# Reshaping a minibinder's interface with Peroxin-7

The starting design is a helical minibinder of 74 residues, modelled against Peroxin-7 from Solanum.

Target sequence: MILPAHEFEILTCDWNKYDDCIIATASVDKSIKVWDIRNYRVPIAVLNGHGYAVRKVRFSPHRASAMVSCSYDMTVCMWDYMVEDALIGRYDHHTEFAVGVDMSVLVEGLLASTGWDELVYVWQHGMDPRAP

Starting design: QDRERRQKSIEKMIEHLEELVSEDGSEEGRERARELFEEFYPSLRQSDSEDMKYFLEELEKYPFAKEFVEEELQ

Here is the predicted structure of the unmutated complex.
Amino acid sequence: MILPAHEFEILTCDWNKYDDCIIATASVDKSIKVWDIRNYRVPIAVLNGHGYAVRKVRFSPHRASAMVSCSYDMTVCMWDYMVEDALIGRYDHHTEFAVGVDMSVLVEGLLASTGWDELVYVWQHGMDPRAP
Amino acid sequence: QDRERRQKSIEKMIEHLEELVSEDGSEEGRERARELFEEFYPSLRQSDSEDMKYFLEELEKYPFAKEFVEEELQ
Repeated sequence: MILPAHEFEILTCDWNKYDDCIIATASVDKSIKVWDIRNYRVPIAVLNGHGYAVRKVRFSPHRASAMVSCSYDMTVCMWDYMVEDALIGRYDHHTEFAVGVDMSVLVEGLLASTGWDELVYVWQHGMDPRAP
Repeated sequence: QDRERRQKSIEKMIEHLEELVSEDGSEEGRERARELFEEFYPSLRQSDSEDMKYFLEELEKYPFAKEFVEEELQ
């Protein structure tokens, strides 16, 4: 199977942790798309909100429709692709490109992100990443 | 707000290009600069025209990055 997911370079993909037919893709075109490989003619969601290339996307291990992403816009975004207002959080703590992001499997809501500012931030969703 | 952040990203990209392709740069540095530029420029082109204008204006301040970009866009 070949999925022409974006018209521009695709930088990352991730499988949903609950449905083995759901995959996310993210691109230099600033978008994230969510696909069902059983019916891949159109994406089931298009997530817009990043200002530049989306460097990484990850599905939540604890909430099937929840996702996190990072971008050359120096932000980390939280999404729920099943709701109309899909962007549910934005964190602007990096002072350089944000290039890595992940969600802890063992601690619900615990996030980590990495950037060209040579820092790893670790914080609980809804809290300030800079807080001591 | 969003515009200020987009402009900051442009500044960071240009600064990184200049560092990677500086006079004492390596062939490896130039390849890394090409990778960064190829990952950033499509987004910049899709942004509003003020972002591209800002990019071109800021690029004038960075002689090695400017030369690199001009070569890549040939």

The binder's first helix runs past target Y52, M74, E96 and F97, while its second lies against target V28, Y52 and Y72. Most of this surface is loops, rich in aromatic side chains and edged with charges.

All structures and outcomes here come from computation, not experiment. Each variant is compared with the parent sequence, meaning the best design so far. Edited positions always belong to the binder.

## 1. Positions 9 and 51

The edits are S to D at position 9 and D to T at position 51. Binder S9 rests on target Y52 and hydrogen-bonds to the backbone of target Y72; binder D51 only grazes Y52.

The variant is predicted to perform far worse than the parent. It has no reliable placement on the target. A carboxylate may be unable to replace the serine's hydrogen-bond donor.

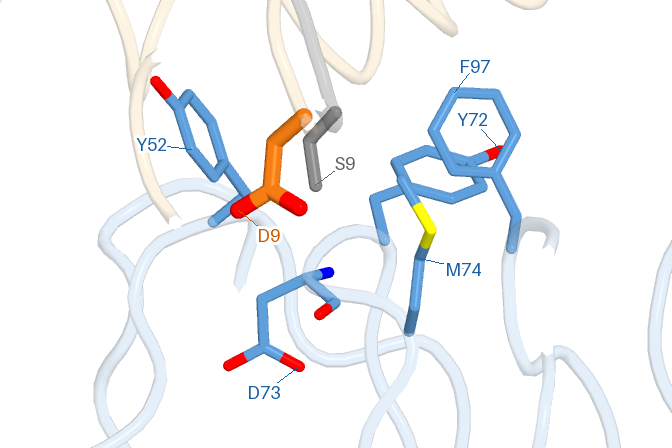
S to D at position 9 near target Y52 and Y72, with the old side chain gray, the new one orange and target residues blue. In every panel, a dashed line is a polar contact in that particular model; the text counts only contacts that most of the models share.

## 2. Positions 16 and 40

This variant has H to F at position 16 and F to Y at position 40. The histidine hydrogen-bonds to target E96 and touches W116; the original phenylalanine sits among target Y52, Y72 and F97.

The edits leave a weaker predicted binder. Binder Y40 keeps the same neighbours, while binder F16 adds target F97 but cannot hydrogen-bond to E96. That bond may matter more than the added packing.

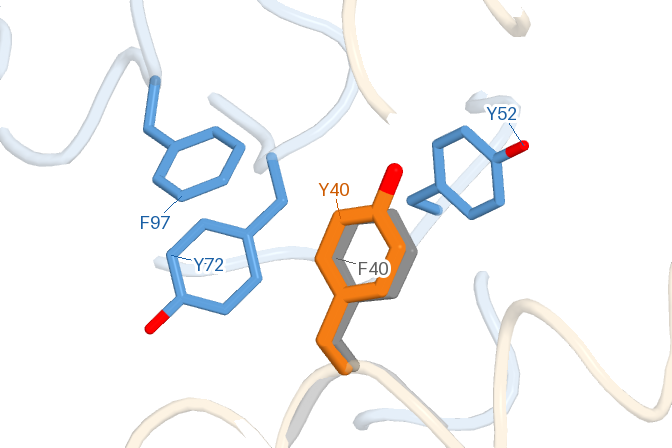
F to Y at position 40, with target Y52, Y72 and F97.

## 3. Positions 6 and 10

The edits are R to K at position 6 and I to M at position 10. Both original residues lean on target Y52, and the arginine also makes a backbone hydrogen bond there.

Modelled binding deteriorates sharply. The lysine keeps that bond but lies near the like-charged target K30, and the methionine hardly reaches Y52. Repulsion may contribute, though these modest changes do not fully explain the drop.

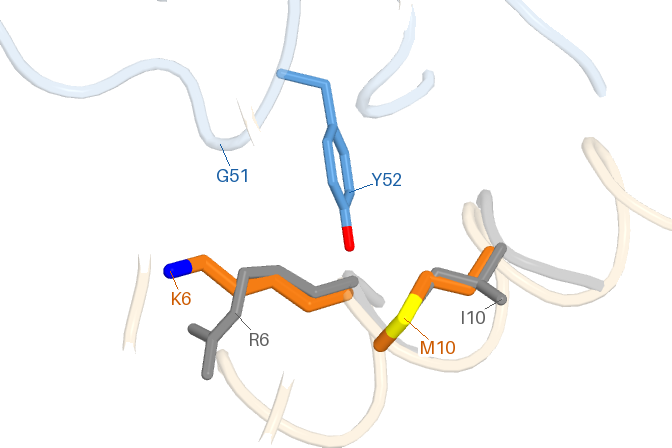
R to K at position 6 and I to M at position 10, with target G51 and Y52.

## 4. Positions 12 and 16

Here the edits are K to R at position 12 and H to R at position 16. The lysine forms a salt bridge with target E96 and touches F97; the histidine contacts target E96 and W116.

Predicted affinity decreases. Binder R12 keeps the salt bridge and adds a hydrogen bond to the target T95 backbone, but binder R16 retains only W116. The missing hydrogen bond to E96 is again a plausible cost.

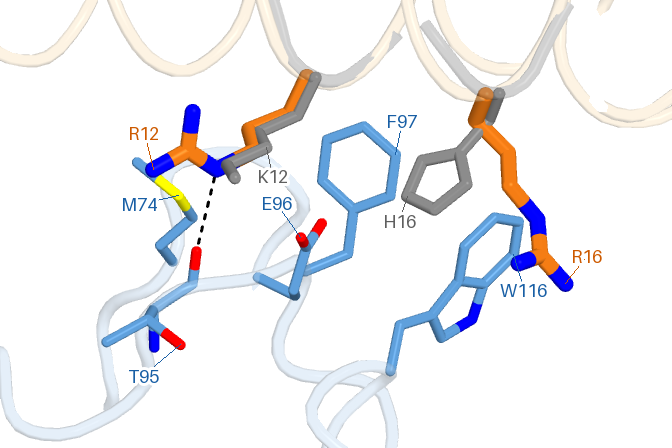
K to R at position 12 and H to R at position 16, with target T95, E96, F97 and W116.

## 5. Positions 16 and 39

The edits are H to P at position 16 and E to S at position 39. The histidine bonds to target E96. The glutamate touches target L11 and V28, hydrogen-bonds to Y72 and pairs with R55, despite the nearby acidic E9.

The expected effect is much weaker binding. The serine reaches only target Y72 and the proline only W116. Besides losing contacts, the variant probably strains its first helix, since proline lacks a backbone NH.

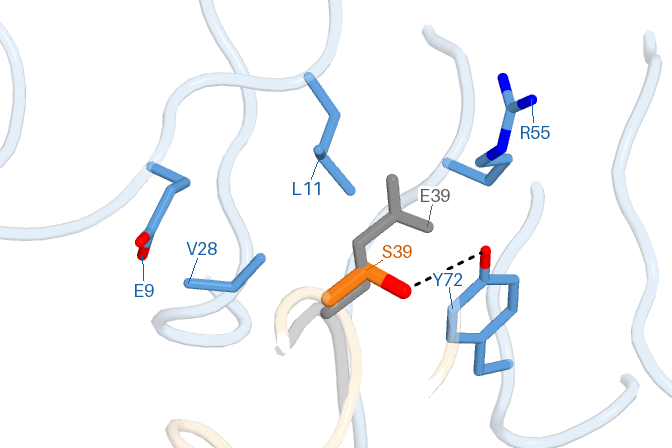
E to S at position 39, with target L11, V28, R55 and Y72.

## 6. Positions 5 and 6

This variant has R to Y at position 5 and R to W at position 6. The first arginine touches target D73 and forms a salt bridge with D92; the second lies against target Y52.

Computed binding is far below the parent's, with no dependable pose. Tyrosine cannot supply the charge that complements target D92, and the two bulky rings may fit poorly.

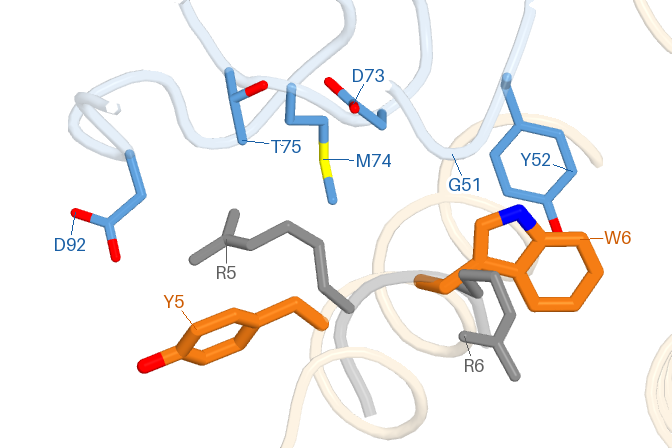
R to Y at position 5 and R to W at position 6, laid onto the parent's pose beside target Y52, D73 and D92.

## 7. Positions 9 and 16

The edits are S to G at position 9 and H to K at position 16. The original residues hydrogen-bond to the target's Y72 backbone and E96, respectively.

This variant is predicted to do much worse than the parent. Both bonds vanish: the glycine merely brushes target M74 and F97, and the lysine touches only W116. Glycine's flexibility may also loosen the helix.

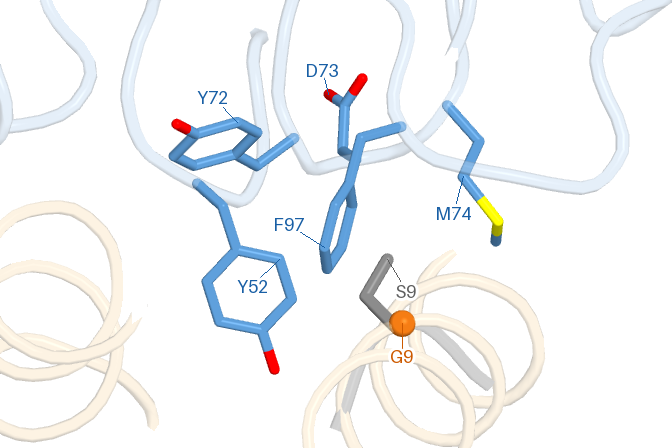
S to G at position 9, with target Y52, Y72, M74 and F97.

## 8. Positions 9 and 12

S to D at position 9 returns, now with K to H at position 12. The serine sits against target Y52 and Y72, and the lysine pairs with target E96.

The result is a much weaker predicted binder, whose placement is uncertain. Both variants with this aspartate behave alike, which casts suspicion on it, although a mostly neutral histidine is also a poor salt-bridge partner.

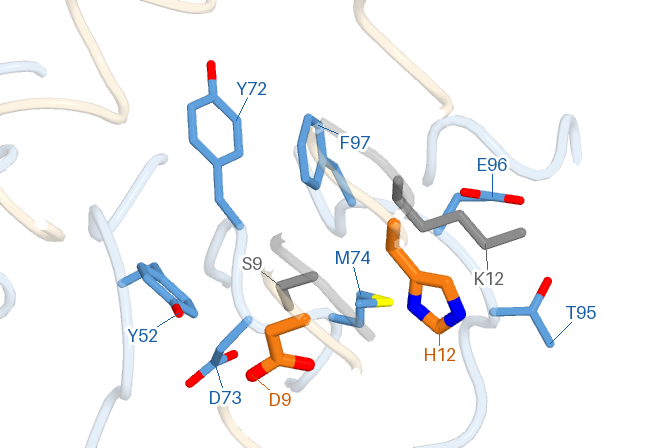
S to D at position 9 and K to H at position 12, with target Y52, Y72, E96 and F97.

## 9. Positions 39 and 42

The edits are E to D at position 39 and P to D at position 42. The glutamate spans target L11, V28, R55 and Y72; the proline rests on target F8 and V28.

Modelled binding falls steeply. The shorter binder D39 loses target L11, R55 and Y72, and both aspartates lie near target E9. Lost reach and clustered negative charge probably combine.

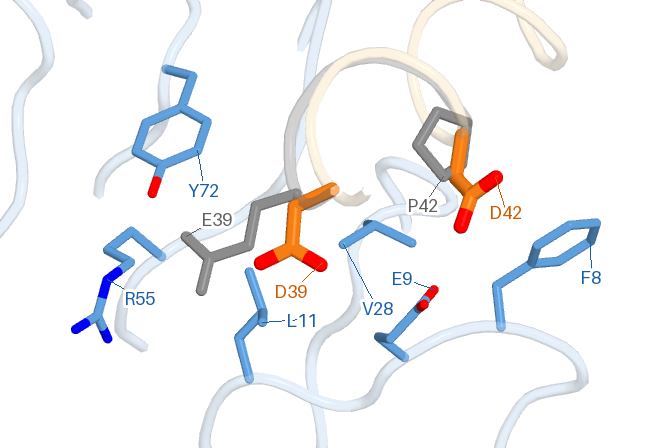
E to D at position 39 and P to D at position 42, with target F8, E9, R55 and Y72.

## 10. Positions 6 and 46

This variant has R to D at position 6 and Q to M at position 46. The arginine contacts target Y52, and the glutamine touches target D29.

Predicted affinity increases, and both edits enter the parent sequence. The aspartate still touches Y52, though without the backbone hydrogen bond, while the methionine keeps D29 and adds target F8. Extra nonpolar packing may help, as may removing positive charge near target K30.

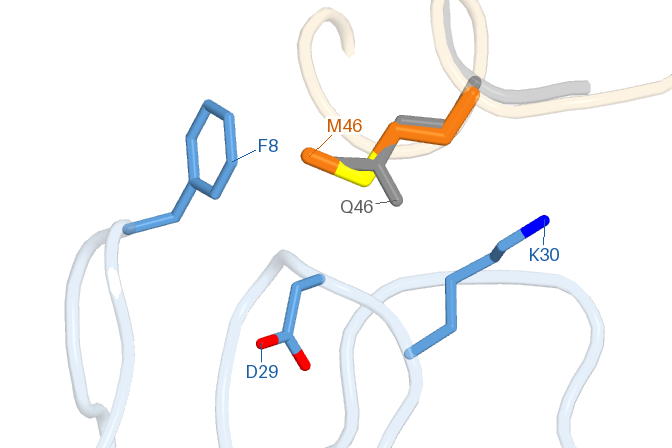
Q to M at position 46, with target F8, D29 and K30.

## 11. Positions 36 and 43

The edits are L to V at position 36 and S to Y at position 43. The leucine touches target Y72, F97 and W116. The serine, nestled against target K30 and Y52, hydrogen-bonds to the backbones of V28 and A53.

Binding is expected to become much weaker. The pose shifts, the valine loses target Y72, and the tyrosine makes neither backbone bond. Its ring is probably too large for the serine's niche.

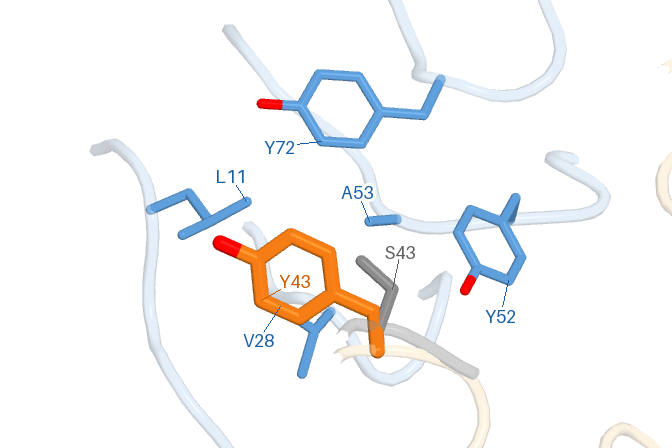
S to Y at position 43, with the old binder laid onto the new pose beside target V28, Y52, A53 and Y72.

## 12. Positions 12 and 43

Here the edits are K to Y at position 12 and S to I at position 43. The lysine pairs with target E96, and the serine bonds to the target backbone at V28 and A53.

Computed binding drops far below the parent's, and no convincing pose emerges. Tyrosine has no positive charge and isoleucine no hydroxyl, so two polar anchors are presumably lost together.

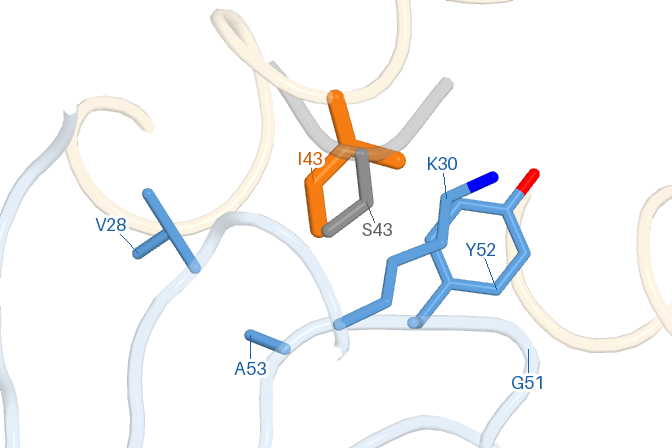
S to I at position 43, with target V28, K30, Y52 and A53.

## 13. Positions 39 and 46

The edits are E to D at position 39 and M to S at position 46. The glutamate's partners include target L11, R55 and Y72; the methionine covers target F8 and D29.

The variant is predicted to perform worse than the parent. The aspartate keeps target V28 and Y72 but misses L11 and R55, and the serine only skims target K30. Both side chains seem too short.

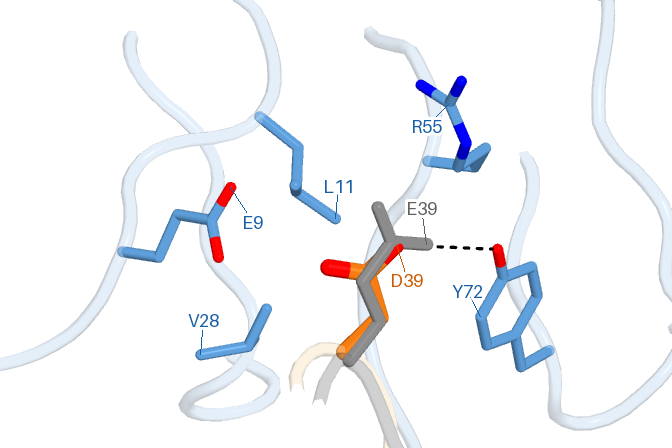
E to D at position 39, with target L11, V28, R55 and Y72.

## 14. Positions 16 and 44

This variant has H to F at position 16 and L to I at position 44. The histidine bonds to target E96, and the leucine lies on target Y52.

The edits leave a far weaker predicted binder. Phenylalanine again packs without the hydrogen bond, while isoleucine almost loses Y52. Branching closer to the backbone may spoil the fit against that ring.

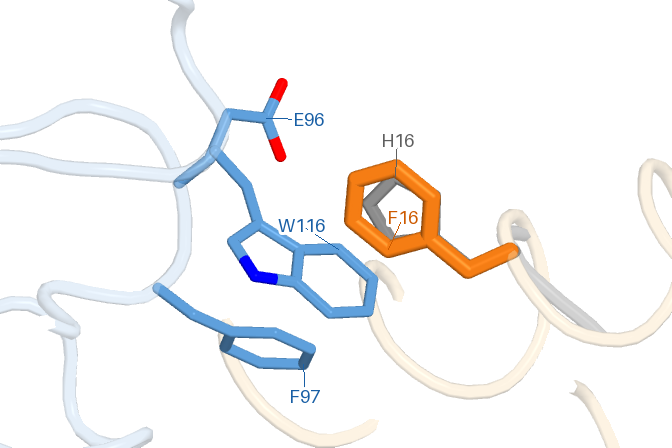
H to F at position 16, with target E96, F97 and W116.

## 15. Positions 13 and 47

The edits are M to F at position 13 and S to N at position 47. The methionine only grazes target F97; the serine, in a binder loop, hydrogen-bonds to target K30.

Modelled binding improves, and both edits are carried forward. The phenylalanine remains peripheral, but the asparagine keeps K30 and adds hydrogen bonds to target Y52 and the G51 backbone. Its amide, both donor and acceptor, is the likelier contributor, though neither edit is tested alone.

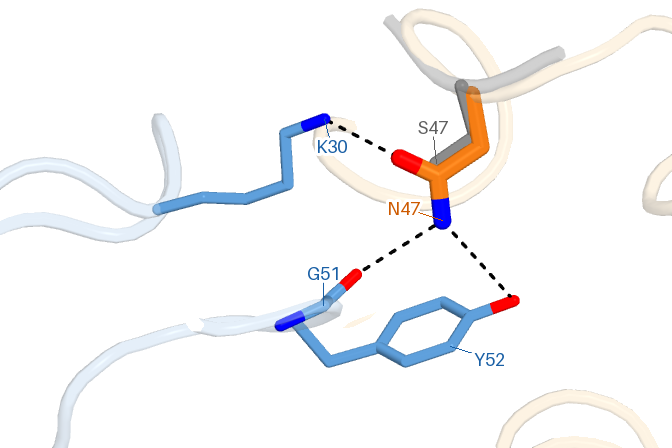
S to N at position 47, with target K30, G51 and Y52.

## 16. Positions 43 and 44

The edits are S to K at position 43 and L to F at position 44. The serine bonds to the backbones of target V28 and A53, and both residues touch target Y52.

Predicted affinity decreases sharply. Neither replacement holds a lasting contact with the target, suggesting that this snug patch cannot accommodate the two larger side chains.

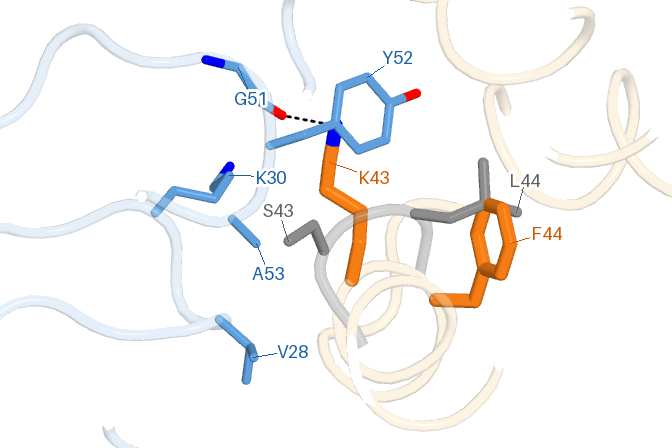
S to K at position 43 and L to F at position 44, with target V28, K30, Y52 and A53.

## What this target wants from a binder

The best design is variant 15, predicted to bind better than the start through a confidently modelled interface. It carries R to D at position 6, M to F at position 13, Q to M at position 46 and S to N at position 47.

Final design: QDRERDQKSIEKFIEHLEELVSEDGSEEGRERARELFEEFYPSLRMNDSEDMKYFLEELEKYPFAKEFVEEELQ

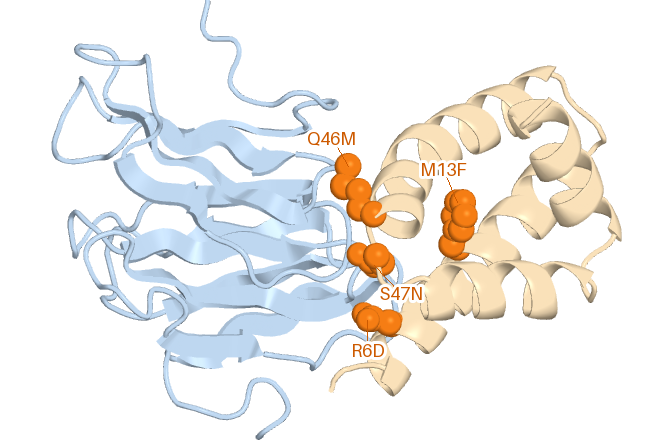
The final complex, with the target pale blue, the binder pale orange and the changed side chains as orange spheres.

Because edits come in pairs, preferences at single positions remain inferences. The predictions favor small hydroxyl side chains at binder positions 9 and 43, where serines bond to the target backbone. Binder L36, F40 and L44 supply nonpolar packing against the target's aromatic loops.

They also favor positive charge at binder positions 5 and 12, facing target D92 and E96, and histidine at position 16 to hydrogen-bond to E96. Binder position 39 suits glutamate's reach to target L11 and Y72, although its salt bridge to R55 is not seen in the final model. Gains accompany methionine at binder position 46, against target F8, and asparagine at position 47, among target K30, G51 and Y52.

The changes to avoid, by these predictions, are bulk at binder position 43, aspartate or glycine at 9, shorter side chains at 39, extra negative charge near target E9, and any trade of the histidine's hydrogen bond for packing alone.